Editing a nanobody against a molybdopterin synthase sulfur carrier subunit

The target is the sulfur carrier subunit of molybdopterin synthase from Eubacteriales, possibly a single domain of that protein. The binder is a 118-residue nanobody. Every structure and outcome described here is computed, and none is measured.

Target sequence: MSGGGCMVTVKIFGVARLRAGTGTFRCDENEVKNIDGLLNRIPNTTRKEAKDLVVLVNGNPAGRHRSLKDGDEVALLAPAGGG

Starting nanobody: QVKLEESGGGLVQAGGSLRLSCAASGRTSGVALIGWFRQTPGKERELVAAISRRSGITHYADSVKGRFTISRDNAKSTVYLQMNSLKPEDTAVYYCAALPAGGDSAYWGPGTQVTVSS

In silico complex, binder last:
Amino acid sequence: MSGGGCMVTVKIFGVARLRAGTGTFRCDENEVKNIDGLLNRIPNTTRKEAKDLVVLVNGNPAGRHRSLKDGDEVALLAPAGGG
Amino acid sequence: QVKLEESGGGLVQAGGSLRLSCAASGRTSGVALIGWFRQTPGKERELVAAISRRSGITHYADSVKGRFTISRDNAKSTVYLQMNSLKPEDTAVYYCAALPAGGDSAYWGPGTQVTVSS
């Protein structure tokens, strides 16, 4: 059961949406502390696959150590297509 | 490292068009996307559009879909942002960025001003 405090919304773009089975999901701060932790929580996606995604927080590129807080919006952009 | 230089900004009336160019030089290994971002005073930069370096797949912010088109010319190592049907709310400094995968740090151009008058 998610806590009621901190919510991070994650949008997934490109072929990564098909792999994940969804175009969006949510995490709370009990599950993730920073981008590095978020990369382990993408549905149906291995850490190796997640490392190929470009990460934006609130529209800005963000490093793995960037802390996440309530209301942050994360975008995951897949650079690879089907070819 | 990657060096990015934007051009094509300027003053245009609402409903008009501009094309921004981002010339990339230097090492591009590790760069997954080239993107355009914009920033108004007092706000964080926001993604406008991005194009995959290898596949050419594009991504757009909802606010610009149908009006802006990102493209690239591989021979010139240049990425373009065609901006049509411009609105006053599109006024911003536009930045080109080279975006590595996996949450690594981006490389940024110096920015170019776009001003849309009503």

The site centers on target strands carrying Val54, Leu56 and Leu77. Around them lie a helix with Lys51, a loop including Pro61 to Arg64, and a tail with Pro79 and Ala80. The nanobody meets this surface with framework residues and its three binding loops, CDR1, CDR2 and CDR3.

Numbering is sequential along each chain and follows no antibody scheme. All edits are in the nanobody, and each trial is compared with the baseline, the best design up to that point.

1. What does L33R in CDR1 do? Result: It is predicted to diminish binding and is dropped. Binder Leu33 rests against target Val54, Leu77 and Pro79, whereas the arginine variant cannot be placed reliably. Burying a charge on this nonpolar patch is probably costly.

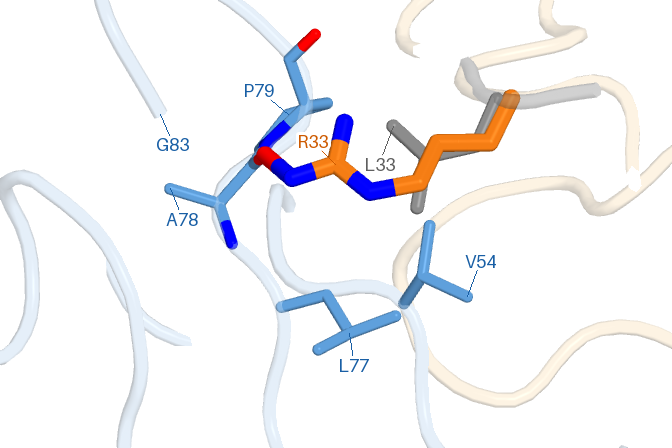
L33R near target Val54, Leu77 and Pro79, with the old side chain gray, the new one orange and target residues blue. Here and below, any dashes link polar atoms that lie close in one sampled model; the text counts only contacts that most of the models share.

2. How does A101L in CDR3 fare? Result: Predicted binding is essentially unchanged, so alanine stays. Leucine keeps the contact with target Asp52 and also reaches Pro79, but binder Gly102 and Gly103 lose backbone hydrogen bonds to target Lys51 and Gly63. The extra packing and lost bonds may cancel.

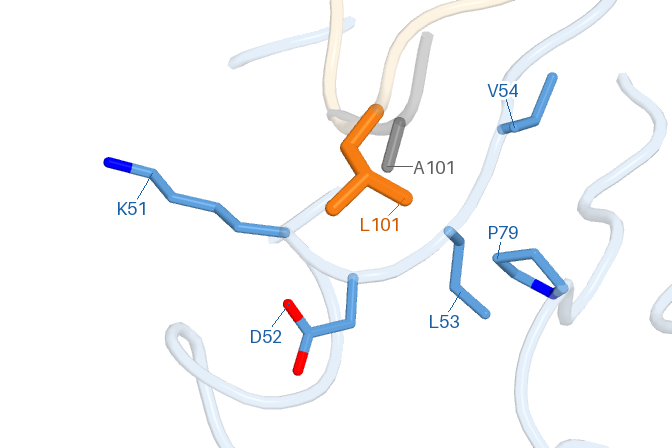
A101L beside target Asp52 and Pro79.

3. What happens with L33M, H59L and G103S, one in each loop? Result: They are predicted to boost binding and form the new baseline. Flexible, nonpolar Met33 covers the same patch as leucine. Binder Leu59 gives up histidine's hydrogen bond to the target Ala78 backbone but touches Phe13 as well as Leu77, plausibly a good match for these hydrophobic residues. Binder Ser103 bonds backbone to backbone with target Ala62 instead of Gly63 and Arg64. Neighboring contacts also shift, and no single edit can take the credit.

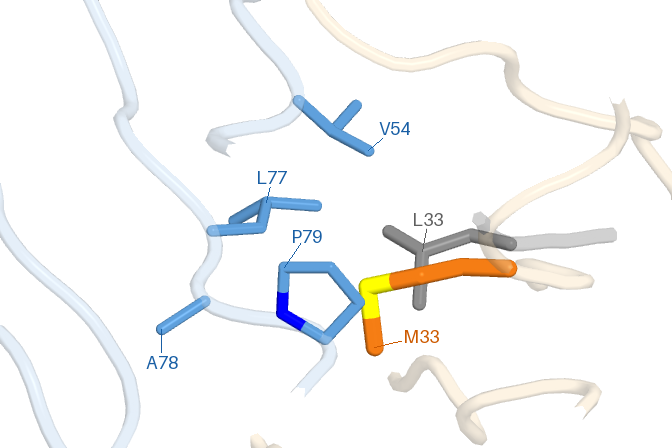
L33M with target Val54, Leu77 and Pro79.

4. What comes of L99N, D104Y and A106T, all in CDR3? Result: The predicted loss is large, and the baseline stands. The original residues lie against target Val54, Ala62 and Pro61, respectively, while the variant has no dependable pose. Polar asparagine may suit Val54 poorly, though any of the edits could be responsible.

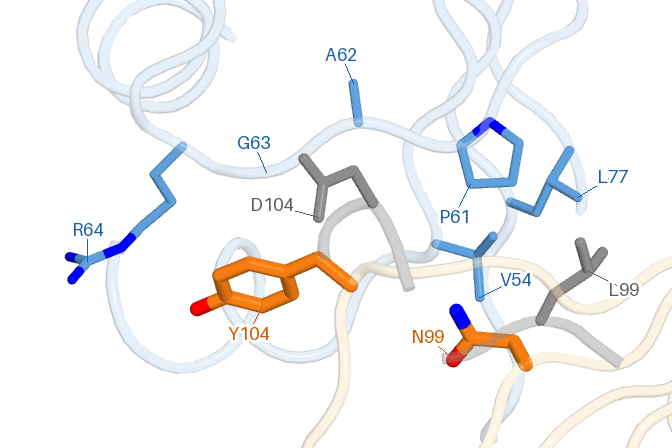
D104Y and L99N laid onto the baseline pose, near target Val54, Pro61 and Ala62.

5. Does A101S in CDR3 make a difference? Result: The prediction hardly moves, and the edit is not kept. Serine retains alanine's contact with target Asp52 and adds a hydrogen bond to its backbone. That bond may only repay the cost of drawing the hydroxyl away from water.

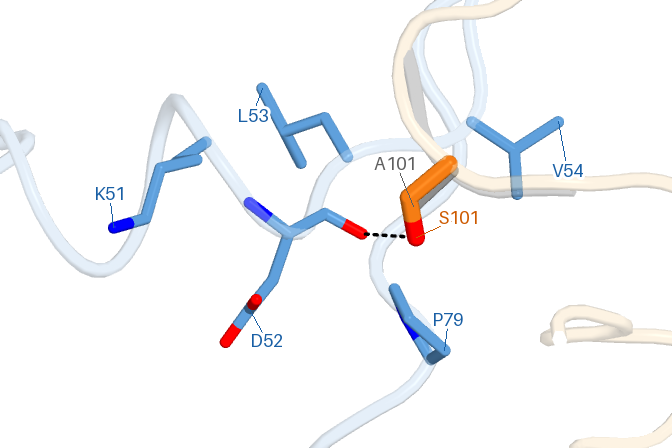
A101S next to target Asp52 and Leu53.

6. What is the effect of S103M in CDR3? Result: It is predicted to destabilize the complex, so serine remains. The backbone hydrogen bond to target Ala62 disappears, and methionine only grazes Val55, Ala62 and Gly63. The longer side chain may keep the two backbones from lining up.

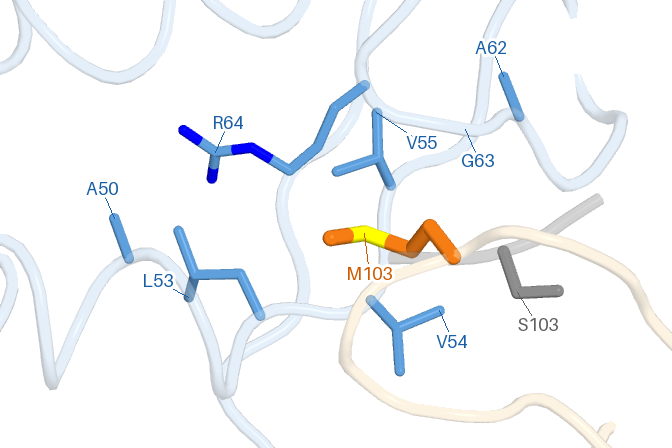
S103M near target Val55, Ala62 and Gly63.

7. How do I57T in CDR2 and G102L and S105T in CDR3 perform? Result: They bring a predicted gain and are carried forward. Binder Thr57 trades packing against target Ala80 for a hydrogen bond to its backbone. Binder Leu102 keeps glycine's backbone bond with target Leu53 while nestling against Leu39, Lys51 and Arg64, whose long side chains offer nonpolar surface despite their charged tips. Binder Thr105 brushes target Pro61, where serine had no steady contact, and binder Asp104 gains a bond to the target Gly63 backbone. Leucine's added packing is a plausible cause, but it is not tested alone.

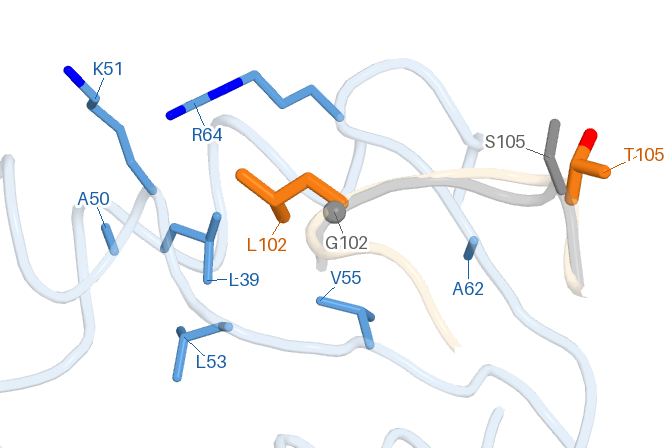
G102L and S105T with target Leu39, Lys51, Leu53 and Arg64.

8. What does A101S do on this baseline? Result: Predicted binding stays level, and alanine is retained. Serine again adds a hydrogen bond to the target Asp52 backbone, with no evident benefit.

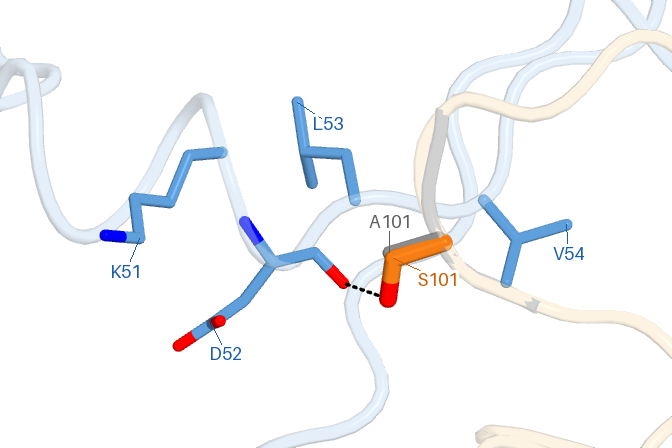
A101S alongside target Lys51 and Asp52.

9. What follows from S55K in CDR2 with L99I and A106N in CDR3? Result: They are predicted to diminish binding sharply and are discarded. Binder Lys55 loses serine's light touch on target Ala80. Binder Ile99 reaches target Pro61 as well as Val54, and binder Asn106 stays against Pro61 as alanine did. These modest changes do not explain so large a loss.

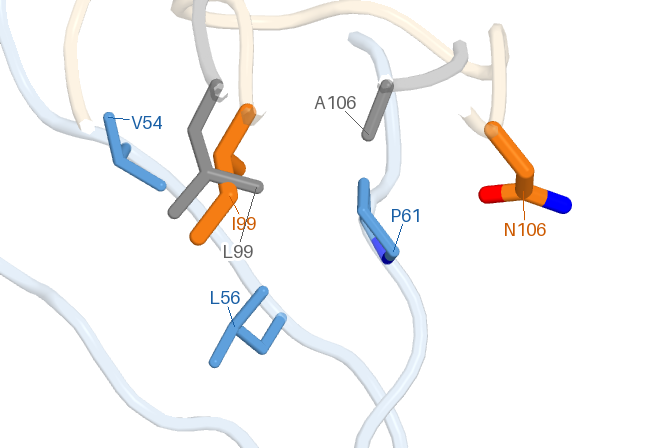
L99I and A106N near target Val54, Leu56 and Pro61.

10. What about S55H and L59F in CDR2 with A106H in CDR3? Result: The complex is predicted to be strongly destabilized, and none is kept. Binder His55 presses closer to target Ala80, binder Phe59 adds target Gly14 and Ala78 to leucine's partners, and binder His106 remains on target Pro61. A salt bridge forms between binder Asp104 and target Arg66, while the one between binder Asp62 and target Lys11 breaks. The larger rings might strain the fit, but the contacts give no clear cause.

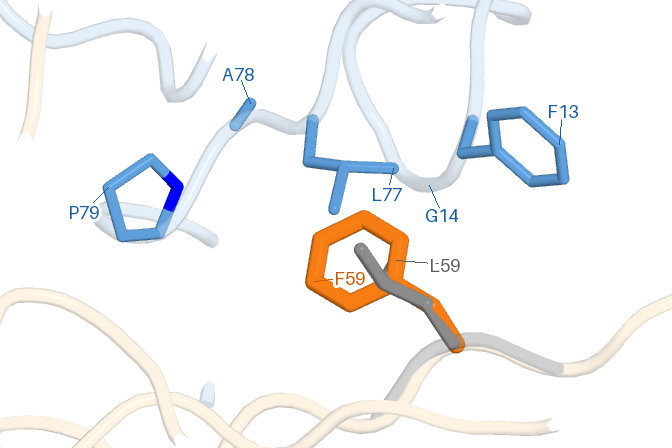
L59F with target Phe13, Gly14, Leu77 and Ala78.

11. Where does M33N in CDR1 lead? Result: This edit alone causes a large predicted loss, so methionine stays. Asparagine touches target Val54 but no longer reaches Leu77 or Pro79, and binder Ser52 also loses its packing on Pro79. A short polar side chain apparently leaves the hydrophobic patch poorly covered.

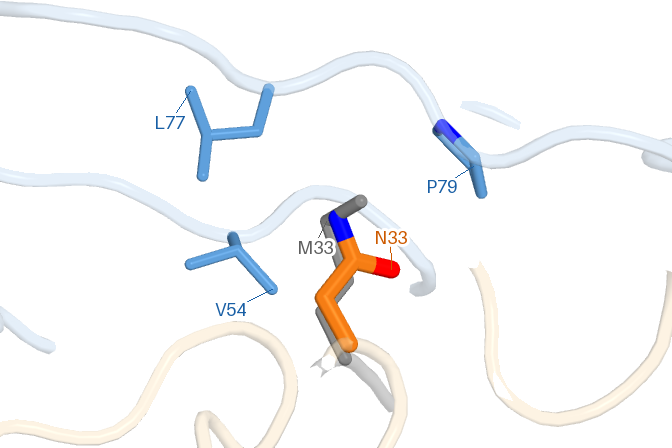
M33N facing target Val54, Leu77 and Pro79.

12. How do A32G in CDR1, S52P in CDR2 and S103Y in CDR3 fare? Result: They are predicted to diminish binding greatly and are set aside. The faint contact at binder position 32 moves from target Val54 to Pro79. Binder Pro52 still meets target Pro79, and binder Tyr103 keeps the backbone bond with target Ala62, though the salt bridge to target Lys11 is lost. With so much preserved, the cause is unclear; glycine and proline may alter the loops' preferred shapes.

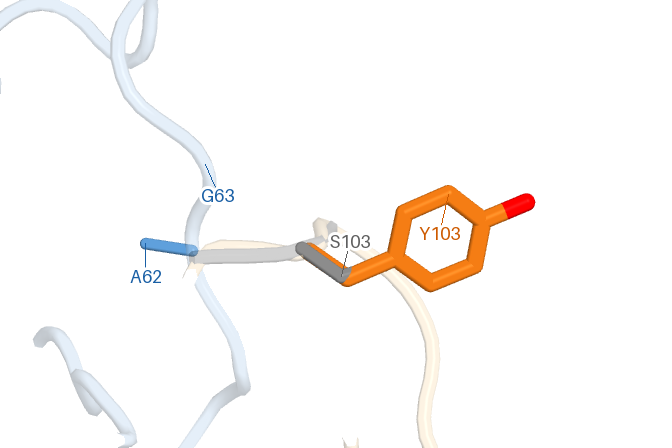
S103Y beside target Ala62 and Gly63.

13. What is the effect of T57E in CDR2 with P100R and T105S in CDR3? Result: There is no clear predicted change, and the baseline holds. Binder Glu57 loses threonine's hydrogen bond and only skims target Val15 and Ala80. Binder positions 100 and 105 stay in marginal contact with target Val54 and Pro61, respectively. These positions seem peripheral enough to tolerate varied side chains.

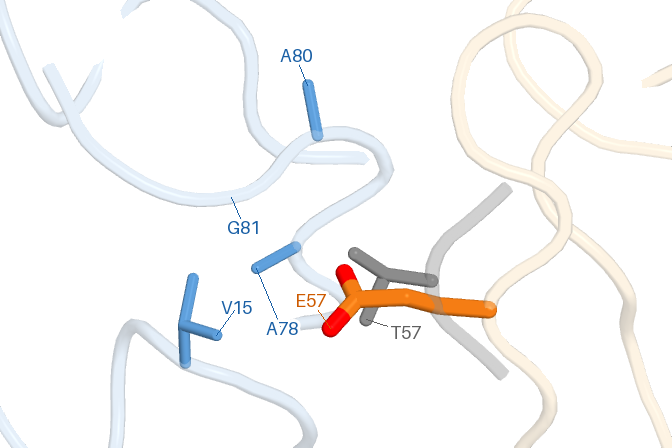
T57E near target Val15 and Ala80.

14. What happens with M33R in CDR1 plus L102H and D104L in CDR3? Result: A steep predicted loss rules them out, and no reliable pose emerges. The edits replace the methionine on the target's Val54 patch, the leucine against Leu39, and the aspartate bonded to Gly63. Arginine at binder position 33 is unfavorable alone in trial 1, making it a suspect, although the others may contribute.

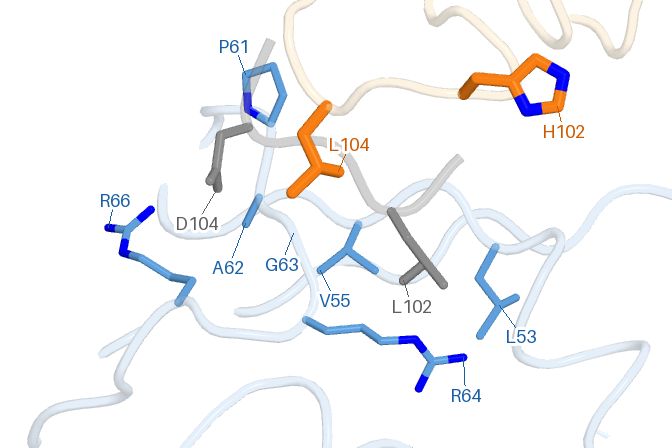
L102H and D104L laid onto the baseline pose, near target Leu53, Gly63 and Arg64.

15. How does P100F in CDR3 perform? Result: It is predicted to stabilize the complex and joins the baseline. Like proline, phenylalanine makes only glancing contact with target Val54. Binder Asp62 loses its salt bridge with target Lys11, and binder Asp104 its bond to target Gly63. The contacts do not account for the gain; releasing proline's backbone constraint might help the loop settle.

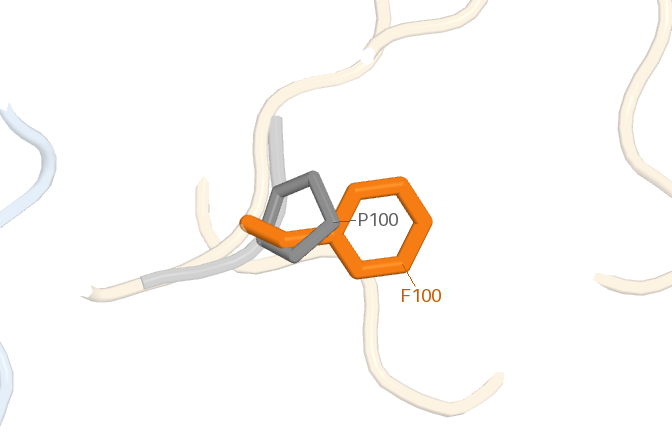
P100F, with no target residue close enough to be drawn.

16. What does A101S do beside binder Phe100? Result: It is predicted to be about neutral and is not adopted. Serine bonds to the target Asp52 backbone, and binder Asp104 regains its bond to target Gly63. Extra hydrogen bonds need not improve a prediction.

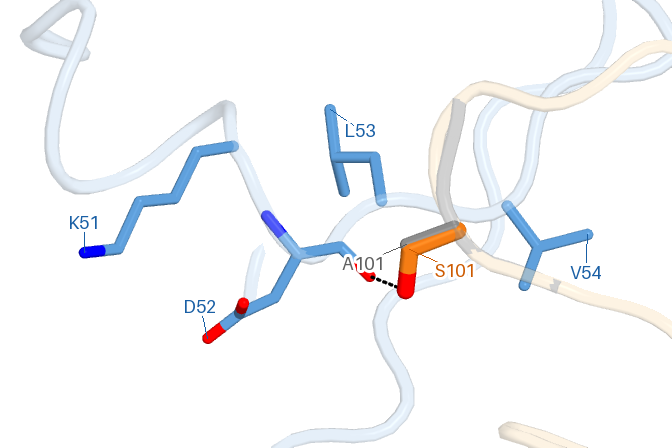
A101S with target Asp52 and Val54.

17. Does I34V in CDR1 matter? Result: Predicted binding is much the same, so isoleucine stays. Neither side chain contacts the target steadily, and trimming a methyl group here seems to leave the interface undisturbed.

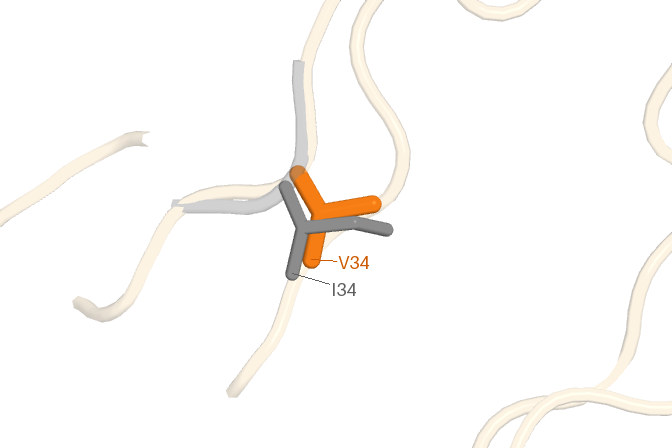
I34V, with no target residue near enough to be shown.

18. What comes of M33V, S52A and L99E, one in each loop? Result: They are predicted to destabilize the complex severely and are dropped. No trustworthy pose is found. Valine may be too short to span the target's Val54, Leu77 and Pro79, alanine lacks a hydroxyl for bonding to the Pro79 backbone, and glutamate would put a charge beside Val54. Their separate effects are unknown.

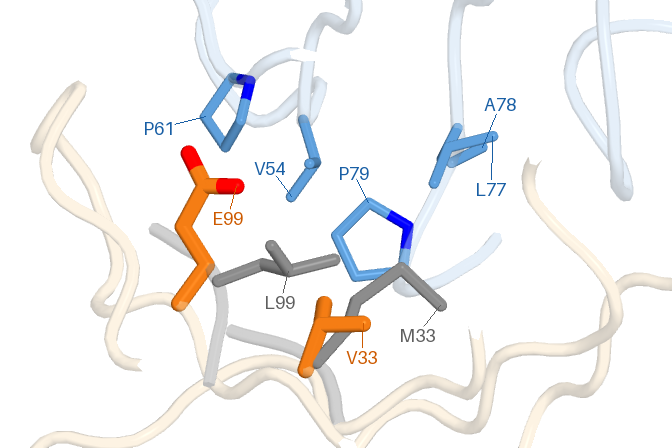
M33V and L99E laid onto the baseline pose, near target Val54, Leu77 and Pro79.

19. How do A32M and M33W in CDR1 fare with A101N in CDR3? Result: The predicted loss is large, and the baseline is unchanged. Binder Met32 grazes target Asp52 and Val54, binder Trp33 adds target Ala78 to methionine's partners, and binder Asn101 bonds to the target Lys51 backbone. However, binder Ser52 and Ser55 lose their hydrogen bonds to the target Pro79 backbone. Bulky tryptophan may push the target's tail away from CDR2, though the edits are not separated.

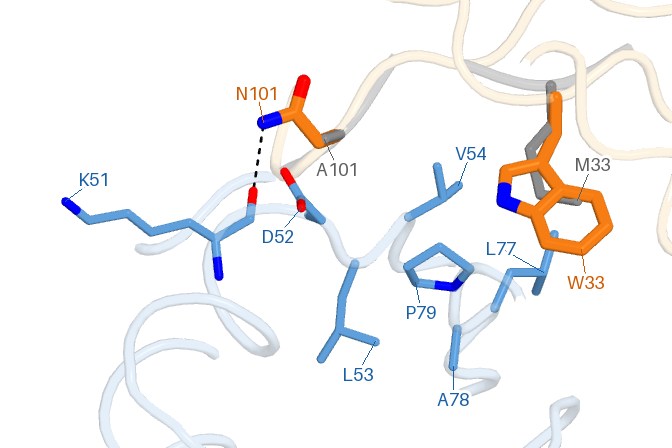
M33W and A101N with target Lys51, Asp52, Val54 and Pro79.

The best design overall comes from trial 15 and carries L33M, I57T, H59L, P100F, G102L, G103S and S105T. It is predicted to bind far better than the starting nanobody, with moderate confidence in the modelled interface.

Final nanobody: QVKLEESGGGLVQAGGSLRLSCAASGRTSGVAMIGWFRQTPGKERELVAAISRRSGTTLYADSVKGRFTISRDNAKSTVYLQMNSLKPEDTAVYYCAALFALSDTAYWGPGTQVTVSS

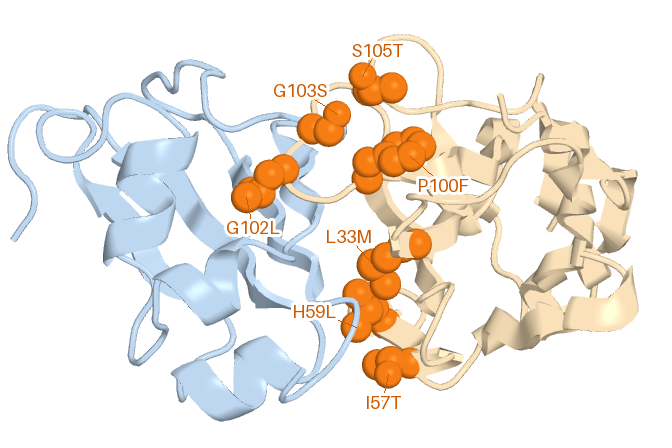
The final complex, with the target pale blue, the binder pale orange and side chains that differ from the start as orange spheres.

For this target, the predictions favor nonpolar coverage of the strands, flanked by hydrogen bonds to the target backbone. The clearest preference is at binder position 33, where methionine or leucine spans target Val54, Leu77 and Pro79. Binder Leu59 against target Phe13 and Leu77, and binder Leu102 against target Leu39, Lys51 and Arg64, are also favored, though each arrives with other edits. Binder Phe37 and Leu47 cover target Leu56, binder Leu99 meets target Val54, and binder Ala106 and Trp108 rest on target Pro61.

Around this core, the predictions favor keeping binder Ser52 and Ser55 bonded to the target Pro79 backbone, and the backbones of binder Leu102 and Ser103 paired with target Leu53 and Ala62. Phenylalanine is preferred to proline at binder position 100, while position 101 accepts alanine, serine or leucine. The substitutions to avoid are arginine or asparagine at 33 and methionine at 103. Replacing Ser52, Ser55, Leu99 or Ala106 also looks risky, although that evidence comes only from combined edits.